The target, a DUF2442 domain-containing protein from Sphingomonadaceae (possibly one domain of it): MIVPLDHTICDVRFERRSLCVELGDGRLLCAPLEWFPILNAAKAGQLDGFEIAGDGLSISWPDLGETVSSDFLLARRTGSEKML

The starting design, a 93-residue helical minibinder: SEKEKIKERYLRAIELFKKLKEENSKEGAAVYISYAALLAGGEPSLKQAKNYVNFFEKNPEYLESFKNIALFILEKLYEDKPSEYKEEFKKAL

Predicted complex (target, then binder):
Amino acid sequence: MIVPLDHTICDVRFERRSLCVELGDGRLLCAPLEWFPILNAAKAGQLDGFEIAGDGLSISWPDLGETVSSDFLLARRTGSEKML
Amino acid sequence: SEKEKIKERYLRAIELFKKLKEENSKEGAAVYISYAALLAGGEPSLKQAKNYVNFFEKNPEYLESFKNIALFILEKLYEDKPSEYKEEFKKAL
Repeated sequence: MIVPLDHTICDVRFERRSLCVELGDGRLLCAPLEWFPILNAAKAGQLDGFEIAGDGLSISWPDLGETVSSDFLLARRTGSEKML
Repeated sequence: SEKEKIKERYLRAIELFKKLKEENSKEGAAVYISYAALLAGGEPSLKQAKNYVNFFEKNPEYLESFKNIALFILEKLYEDKPSEYKEEFKKAL
């Protein structure tokens, strides 16, 4: 059965010093904050100031000048099986 | 295709690196641009690249750990790529 791909971002969480993003097709993508030095150095309250783009394909932190796309996270998987 | 999309992002990141290097940008710019070029899935902008340059100039302690992470990711991404790309990336870092 073909599952429709949907790279739009439905949820954003920060867990165990990782940025975790849930996509519209149910995949959960996590990357360590160390991959994003500006986020890694940010204070806890600054991380919560994100905005999801109107097309749902990226996350921006306007006060930090950082942007992360779902395509970036998808390209950076470590070779593990698809995350849930 | 996905390979063509990755190639375009790589070439664009190299253009950003050259521009930032012409502006006398420091190791931070080279590290960020090399990181973006090698990840190929990102769409780095000139603004974002300049933000990282400024960040590393003000926070040099984060630069060394980021260089190690970028190099590790580089080696994992390009294990099967032609060696000339690997050498170019190592020189940029």

The site on the target comprised a helical patch around E34, W35, P37, I38 and A41 with the loop residue F36, a strand from G65 to S69, and a second helical patch carrying D71, F72, A75 and R76. All structures and effects on binding described here were computed, and none was measured.

At the start, the binder's helix 3 covered target P37, I38 and A41 with Y52, F55 and F56, while Q48, N51 and Y52 hydrogen-bonded to the strand. From helix 4, Y62 lay on target A41, F66 on P37, I69 on E34 and W35, I73 on W35 and R76, and L77 on R76. In helix 2, Y35 met target W35 and L39 met target F72. Binder K5 formed a salt bridge with target D71.

The mutant N51A/F55M/F56Y/F66L was predicted to bind more weakly than the starting design. Binder N51 had hydrogen-bonded to the backbone of target G65, which an alanine side chain cannot do. The three phenylalanines had all rested on target P37, with F55 also reaching I38 and A41. Aromatic rings stack well against proline, so exchanging two of them for aliphatic chains may have loosened this cluster. No reliable pose emerged, and the starting design was kept.

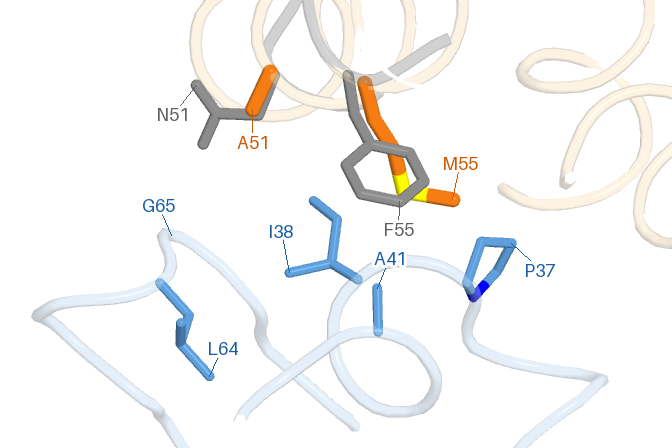
Binder mutations F55M and N51A near target P37, I38, A41 and G65, with old side chains in gray, new ones in orange and target residues in blue. The close-ups each come from a single predicted structure, whose polar contacts are dashed; only those that persist from model to model count as bonds in the text.

With I6A/S34Y/Y62K/D80L, predicted binding was improved. Binder S34 in helix 2 had made no lasting contact, whereas the longer Y34 lay against target W35 and hydrogen-bonded to its backbone. Meanwhile, binder Y35 lost its own bond to that backbone, the salt bridge from binder K5 to target D71 disappeared, and K62 only grazed target A41, where the tyrosine had packed. Positions 6 and 80 stayed off the target. The new tyrosine was a plausible source of the gain, though it was not tested alone. All four mutations were carried forward.

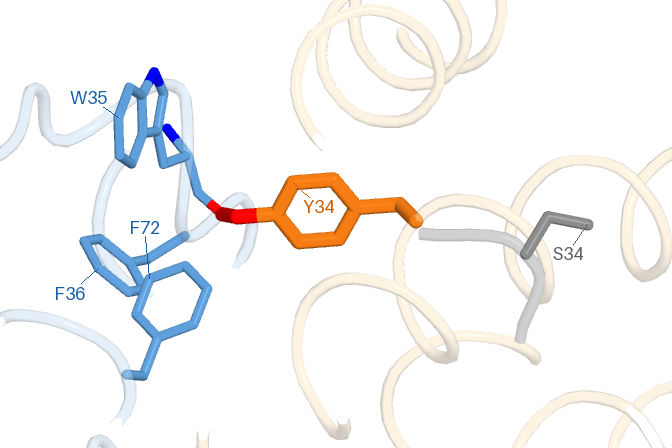
Binder mutation S34Y beside target W35, F36 and F72.

L38F/G41M/F56M/I69M was predicted to destabilize the complex greatly relative to the best design so far. Binder L38 had packed on target F72, F56 on P37, and I69 on E34 and W35, while the loop residue G41 had made a backbone hydrogen bond to target S69. Glycine permits backbone angles that methionine disfavors, and the other mutations reshaped nonpolar contacts across the site. Any of these could have mattered, since the mutant could not be placed with confidence.

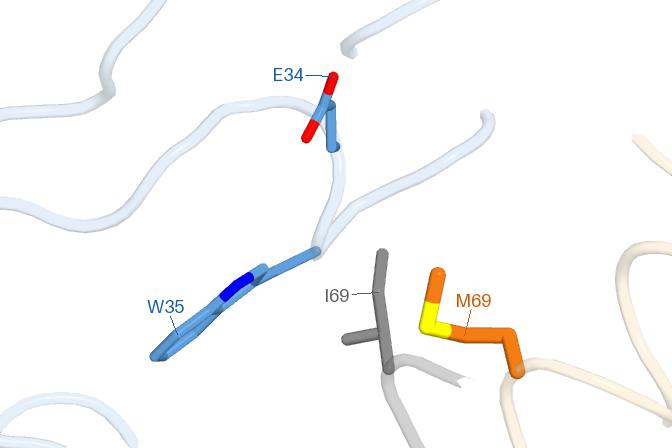
Binder mutation I69M next to target E34 and W35.

Predicted binding was sharply reduced by L38T/N51F/F72Y. Threonine offered a smaller, more polar surface than binder L38 had presented to target F72, and phenylalanine could not replace the hydrogen bond from binder N51 to target G65. The binder's own F72, in helix 4, had had no steady partner on the target. The first two changes were therefore the likelier causes, but there was no dependable pose to confirm this.

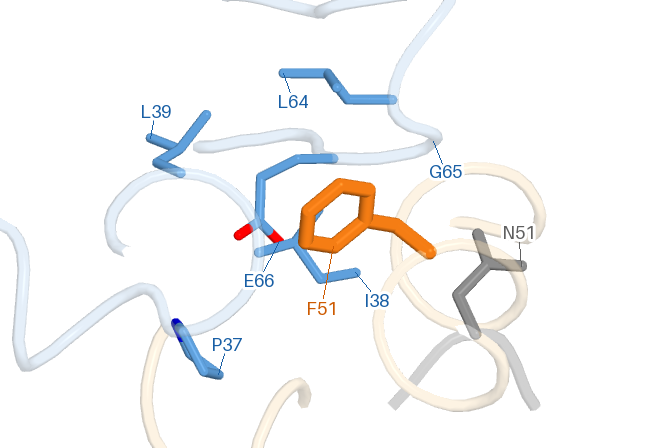
Binder mutation N51F among target P37, I38, G65 and E66.

The mutant F56Y/F72D/K76Y was expected to bind more weakly than the best design so far, and its position on the target was uncertain. Of the three binder residues, only F56 had made a steady contact, with target P37. Tyrosine kept the ring but added a hydroxyl, which is costly to bury without a partner. Aspartate at binder position 72 may also have weakened helix 4, as it forms helices poorly.

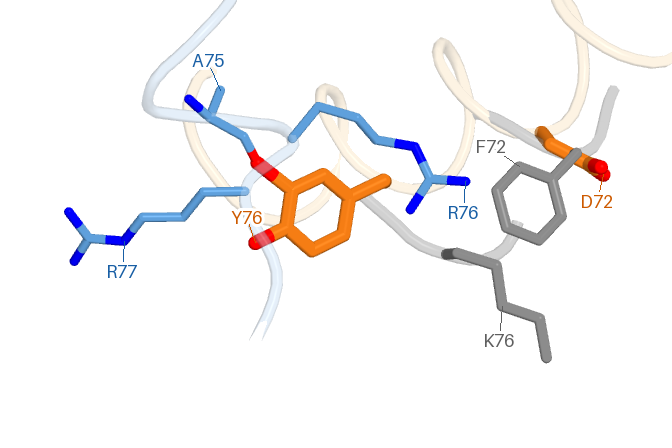
Binder mutations K76Y and F72D near target A75, R76 and R77.

Q48S/F55Y/I73F was predicted to destabilize the complex severely. Binder Q48 had hydrogen-bonded to target E66, a distance that serine may be too short to span. F55Y added a hydroxyl at the nonpolar patch of target P37, I38 and A41, and I73F put a bulky ring where isoleucine had fitted against target F72. The model gave no trustworthy arrangement, and the shares of the three mutations could not be separated.

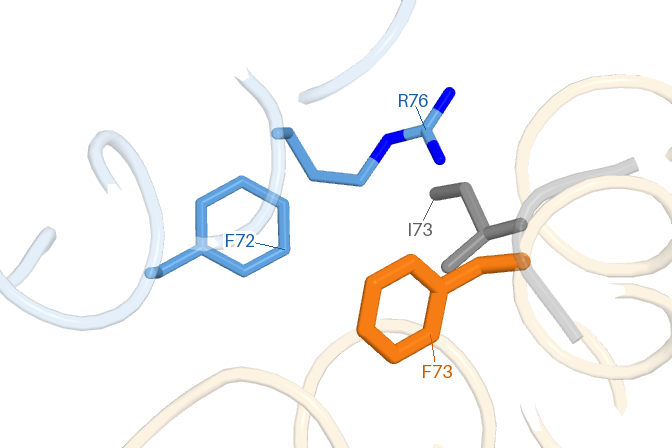
Binder mutation I73F beside target F72 and R76.

I73K alone reduced predicted binding. The isoleucine in helix 4 had packed against the ring of target F72, and with lysine the binder no longer settled into a well-defined pose. A flexible, charged side chain was probably a poor substitute for a compact hydrophobic one on this aromatic surface.

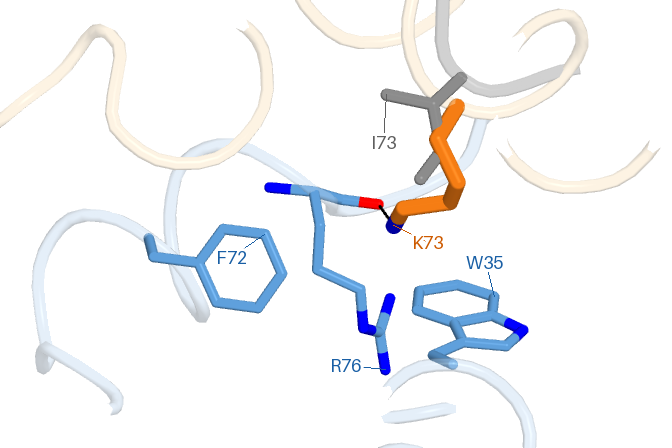
Binder mutation I73K with target W35, F72 and R76.

The single mutant K62M was predicted to bind much more weakly. Binder K62 had only brushed target A41, yet methionine left the complex without a reliable pose. So slight a contact did not explain so large an effect, particularly as the starting design had held an uncharged tyrosine there.

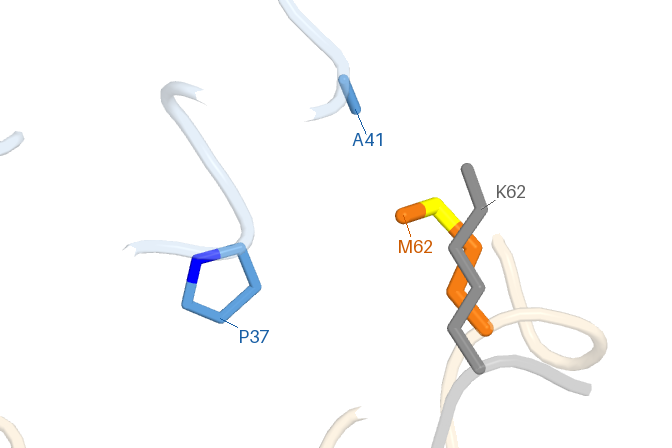
Binder mutation K62M near target P37 and A41.

For A37Q/Q48S/K62D, predicted binding was greatly reduced, and the docking was unresolved. Binder A37 had been at the fringe of target F72, and K62 at the fringe of target A41. The clearest contact at stake was the hydrogen bond from binder Q48 to target E66. Shortening that side chain may have cost an anchor on the strand, although the charge reversal at position 62 could also have contributed.

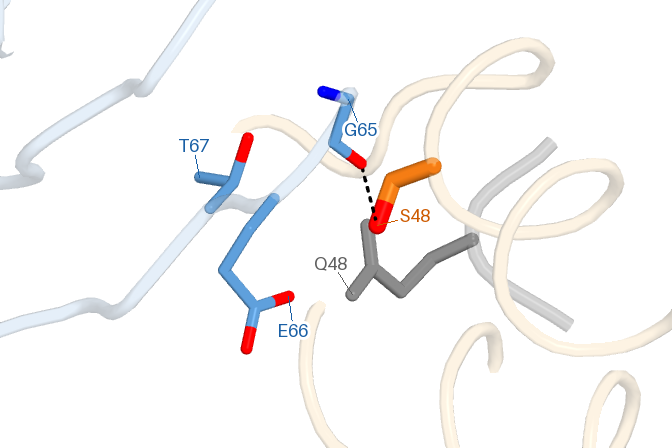
Binder mutation Q48S facing target G65, E66 and T67.

A30G/Y32L/A37M was predicted to stabilize the complex. None of the new side chains, all in helix 2, touched the target steadily, and the faint contact between binder A37 and target F72 was gone. Instead, the binder shifted. Its Q48 now packed on target T67 and hydrogen-bonded to that residue's backbone, and its N51 packed on target G65, while the backbone bond from binder G41 to target S69 was lost. Repacking within the binder may have seated helix 3 better on the strand. The three mutations were adopted together.

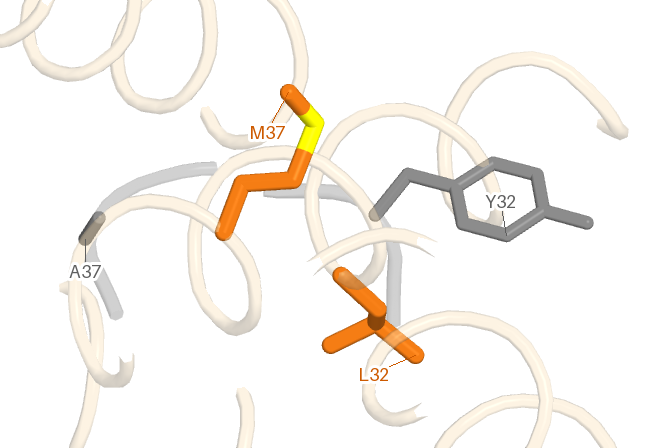
Binder mutations A37M and Y32L, with no target residue close enough to be drawn.

R9A was predicted to bind much more tightly than the best design so far. Neither arginine nor alanine at this position in helix 1 had a stable contact with the target, so the contacts did not account for the gain. Alanine favors helices, and removing a long charged chain might have helped the binder's own packing, but this remained conjecture. The mutation was retained, and this design became the new reference.

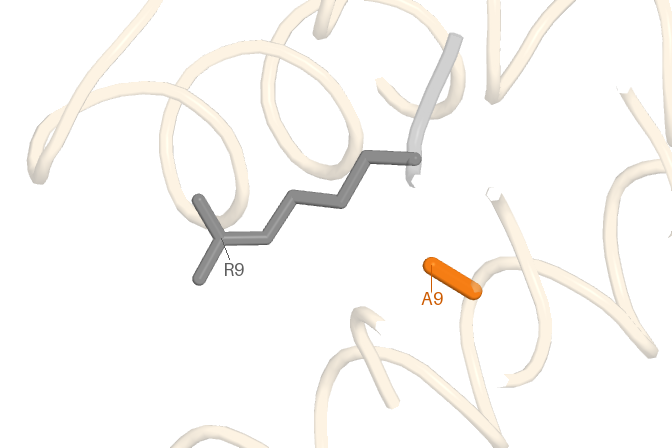
Binder mutation R9A, with no target residue near enough to be shown.

L77S/Y78I/E79Y greatly reduced predicted binding. In the best design so far, binder L77 packed on target W35, and Y78 lay on target F72 and A75 while hydrogen-bonding to the backbone of F72. In the mutant's shifted pose, S77 only skimmed target A75 and R76. I78 packed on A75 and made a backbone-to-backbone bond with it, Y79 also reached A75, and binder I73 gained target R76. However, binder Y35 left target F72, and L39 lost both target F36 and its main-chain pairing with S69. The new peripheral contacts apparently did not make up for those lost on the aromatic residues and the strand.

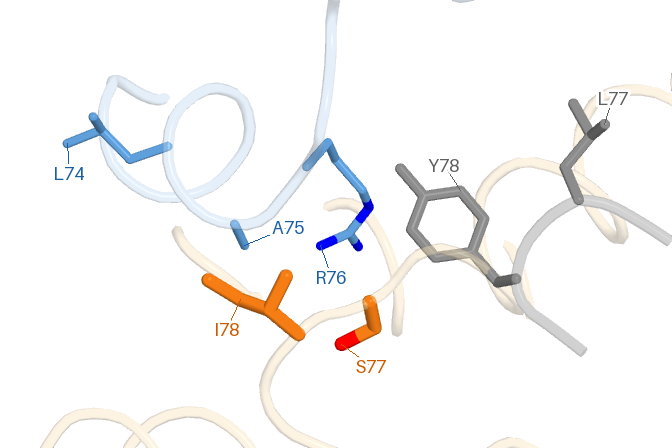
Binder mutations Y78I and L77S near target L74, A75 and R76.

The mutant F66M/F72M/Y78W was predicted to bind far more weakly. Binder M66 still packed on target P37, and binder position 72 remained out of contact. W78, however, kept none of the tyrosine's contacts with target F72 and A75. The binder moved, with I73 gaining target R76 and L77 losing target W35. Tryptophan is larger and lacks the tyrosine hydroxyl, which made it the leading suspect, though it was not isolated.

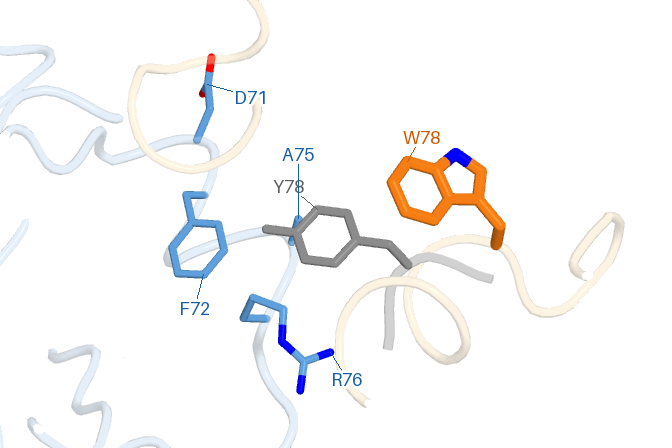
Binder mutation Y78W beside target D71, F72, A75 and R76.

Y52Q/I69V/L77F was predicted to destabilize the complex strongly. Binder Q52 preserved the hydrogen bond to target E66 but lost the tyrosine's packing on P37, I38 and E66. The shorter V69 held on to target W35 but no longer reached E34, and F77 packed on W35 as leucine had. The pattern suggested that a hydrogen bond could not stand in for lost nonpolar surface.

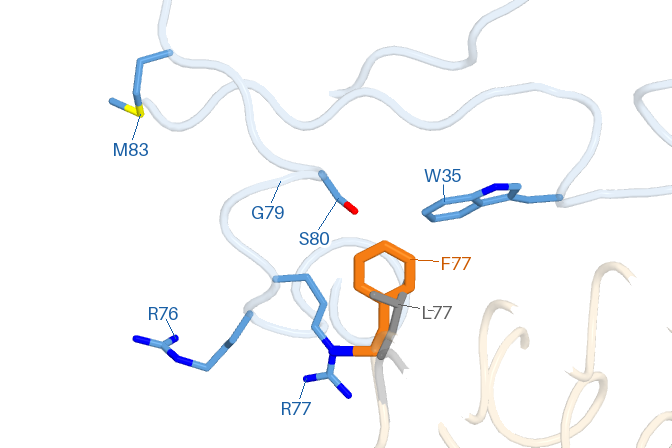
Binder mutation L77F with target W35, R76 and R77.

With I73L, predicted binding was markedly reduced. Binder I73 had touched both target W35 and F72, whereas leucine reached only W35. The pose shifted, and binder Y78 lost its hydrogen bond to target F72 and its packing on A75. Because the two side chains are isomers, shape was the likely cause: isoleucine branches nearer the backbone and seemed to fit between the two rings in a way that leucine did not.

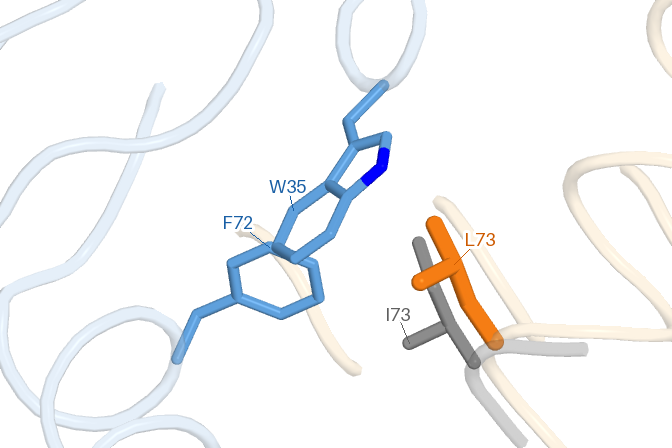
Binder mutation I73L next to target W35 and F72.

Y35V/L38F/F55V/F56M was expected to bind much more weakly. Binder Y35 had hydrogen-bonded to the backbone of target W35 and, like L38, had packed on target F72. F55 and F56 had covered target P37, with F55 extending to I38 and A41. The mutant removed aromatic rings from both patches and added bulk at position 38, which probably explained why no convincing pose was found.

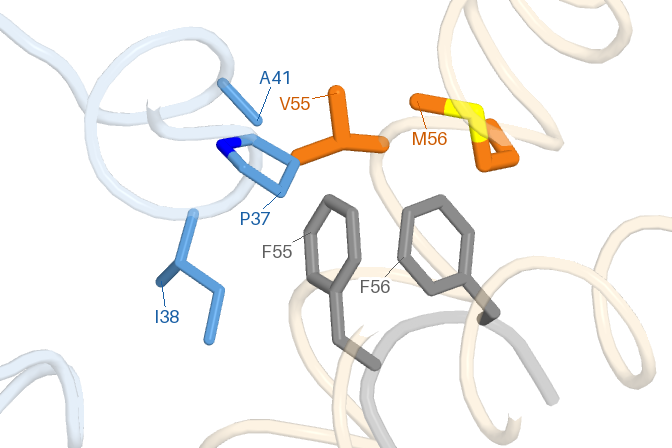
Binder mutations F55V and F56M over target P37, I38 and A41.

The best design overall was the one reached with R9A, carrying I6A/R9A/A30G/Y32L/S34Y/A37M/Y62K/D80L. It was predicted to bind much more tightly than the starting design, with a confidently modelled interface. None of its mutated residues was a steady contact in that model, not even Y34, as binder Y35 again held the bond to target W35. The gains therefore seemed to be largely indirect.

Its sequence: SEKEKAKEAYLRAIELFKKLKEENSKEGAGVLIYYAMLLAGGEPSLKQAKNYVNFFEKNPEKLESFKNIALFILEKLYELKPSEYKEEFKKAL

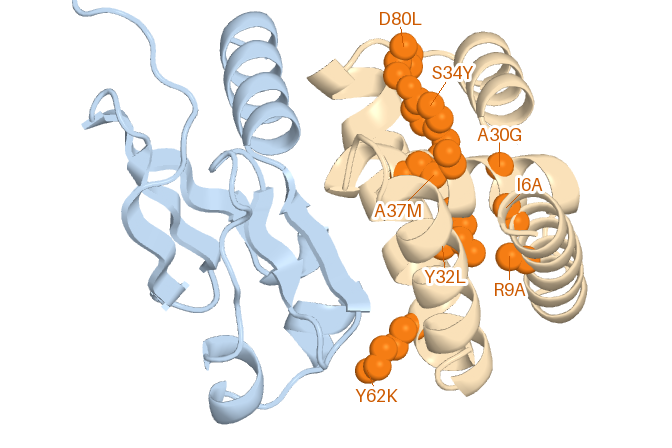
The whole final complex, with the target in pale blue, the binder in pale orange and the side chains that differ from the start as orange spheres.

For this target, the predictions favored aromatic rings at binder positions 52, 55, 56 and 66 around target P37, with Y52 also hydrogen-bonding to E66. Target W35 and F72 were best served by the aliphatic I69, I73, L77, L38 and L39, together with Y35 and Y78, whose side chains combined packing with hydrogen bonds to the target backbone. Along the strand, the models favored polar amides at binder positions 48 and 51 for target T67 and G65, and main-chain pairing between binder L39 and target S69. Most of these preferences rested on combined mutations. The firmest came from single ones, which favored isoleucine over leucine or lysine at 73, lysine over methionine at 62, and alanine over arginine at 9. The predictions argued against stripping rings from the P37 cluster, shortening the side chains that reached the strand, or assuming that a similar hydrophobic residue would fit equally well.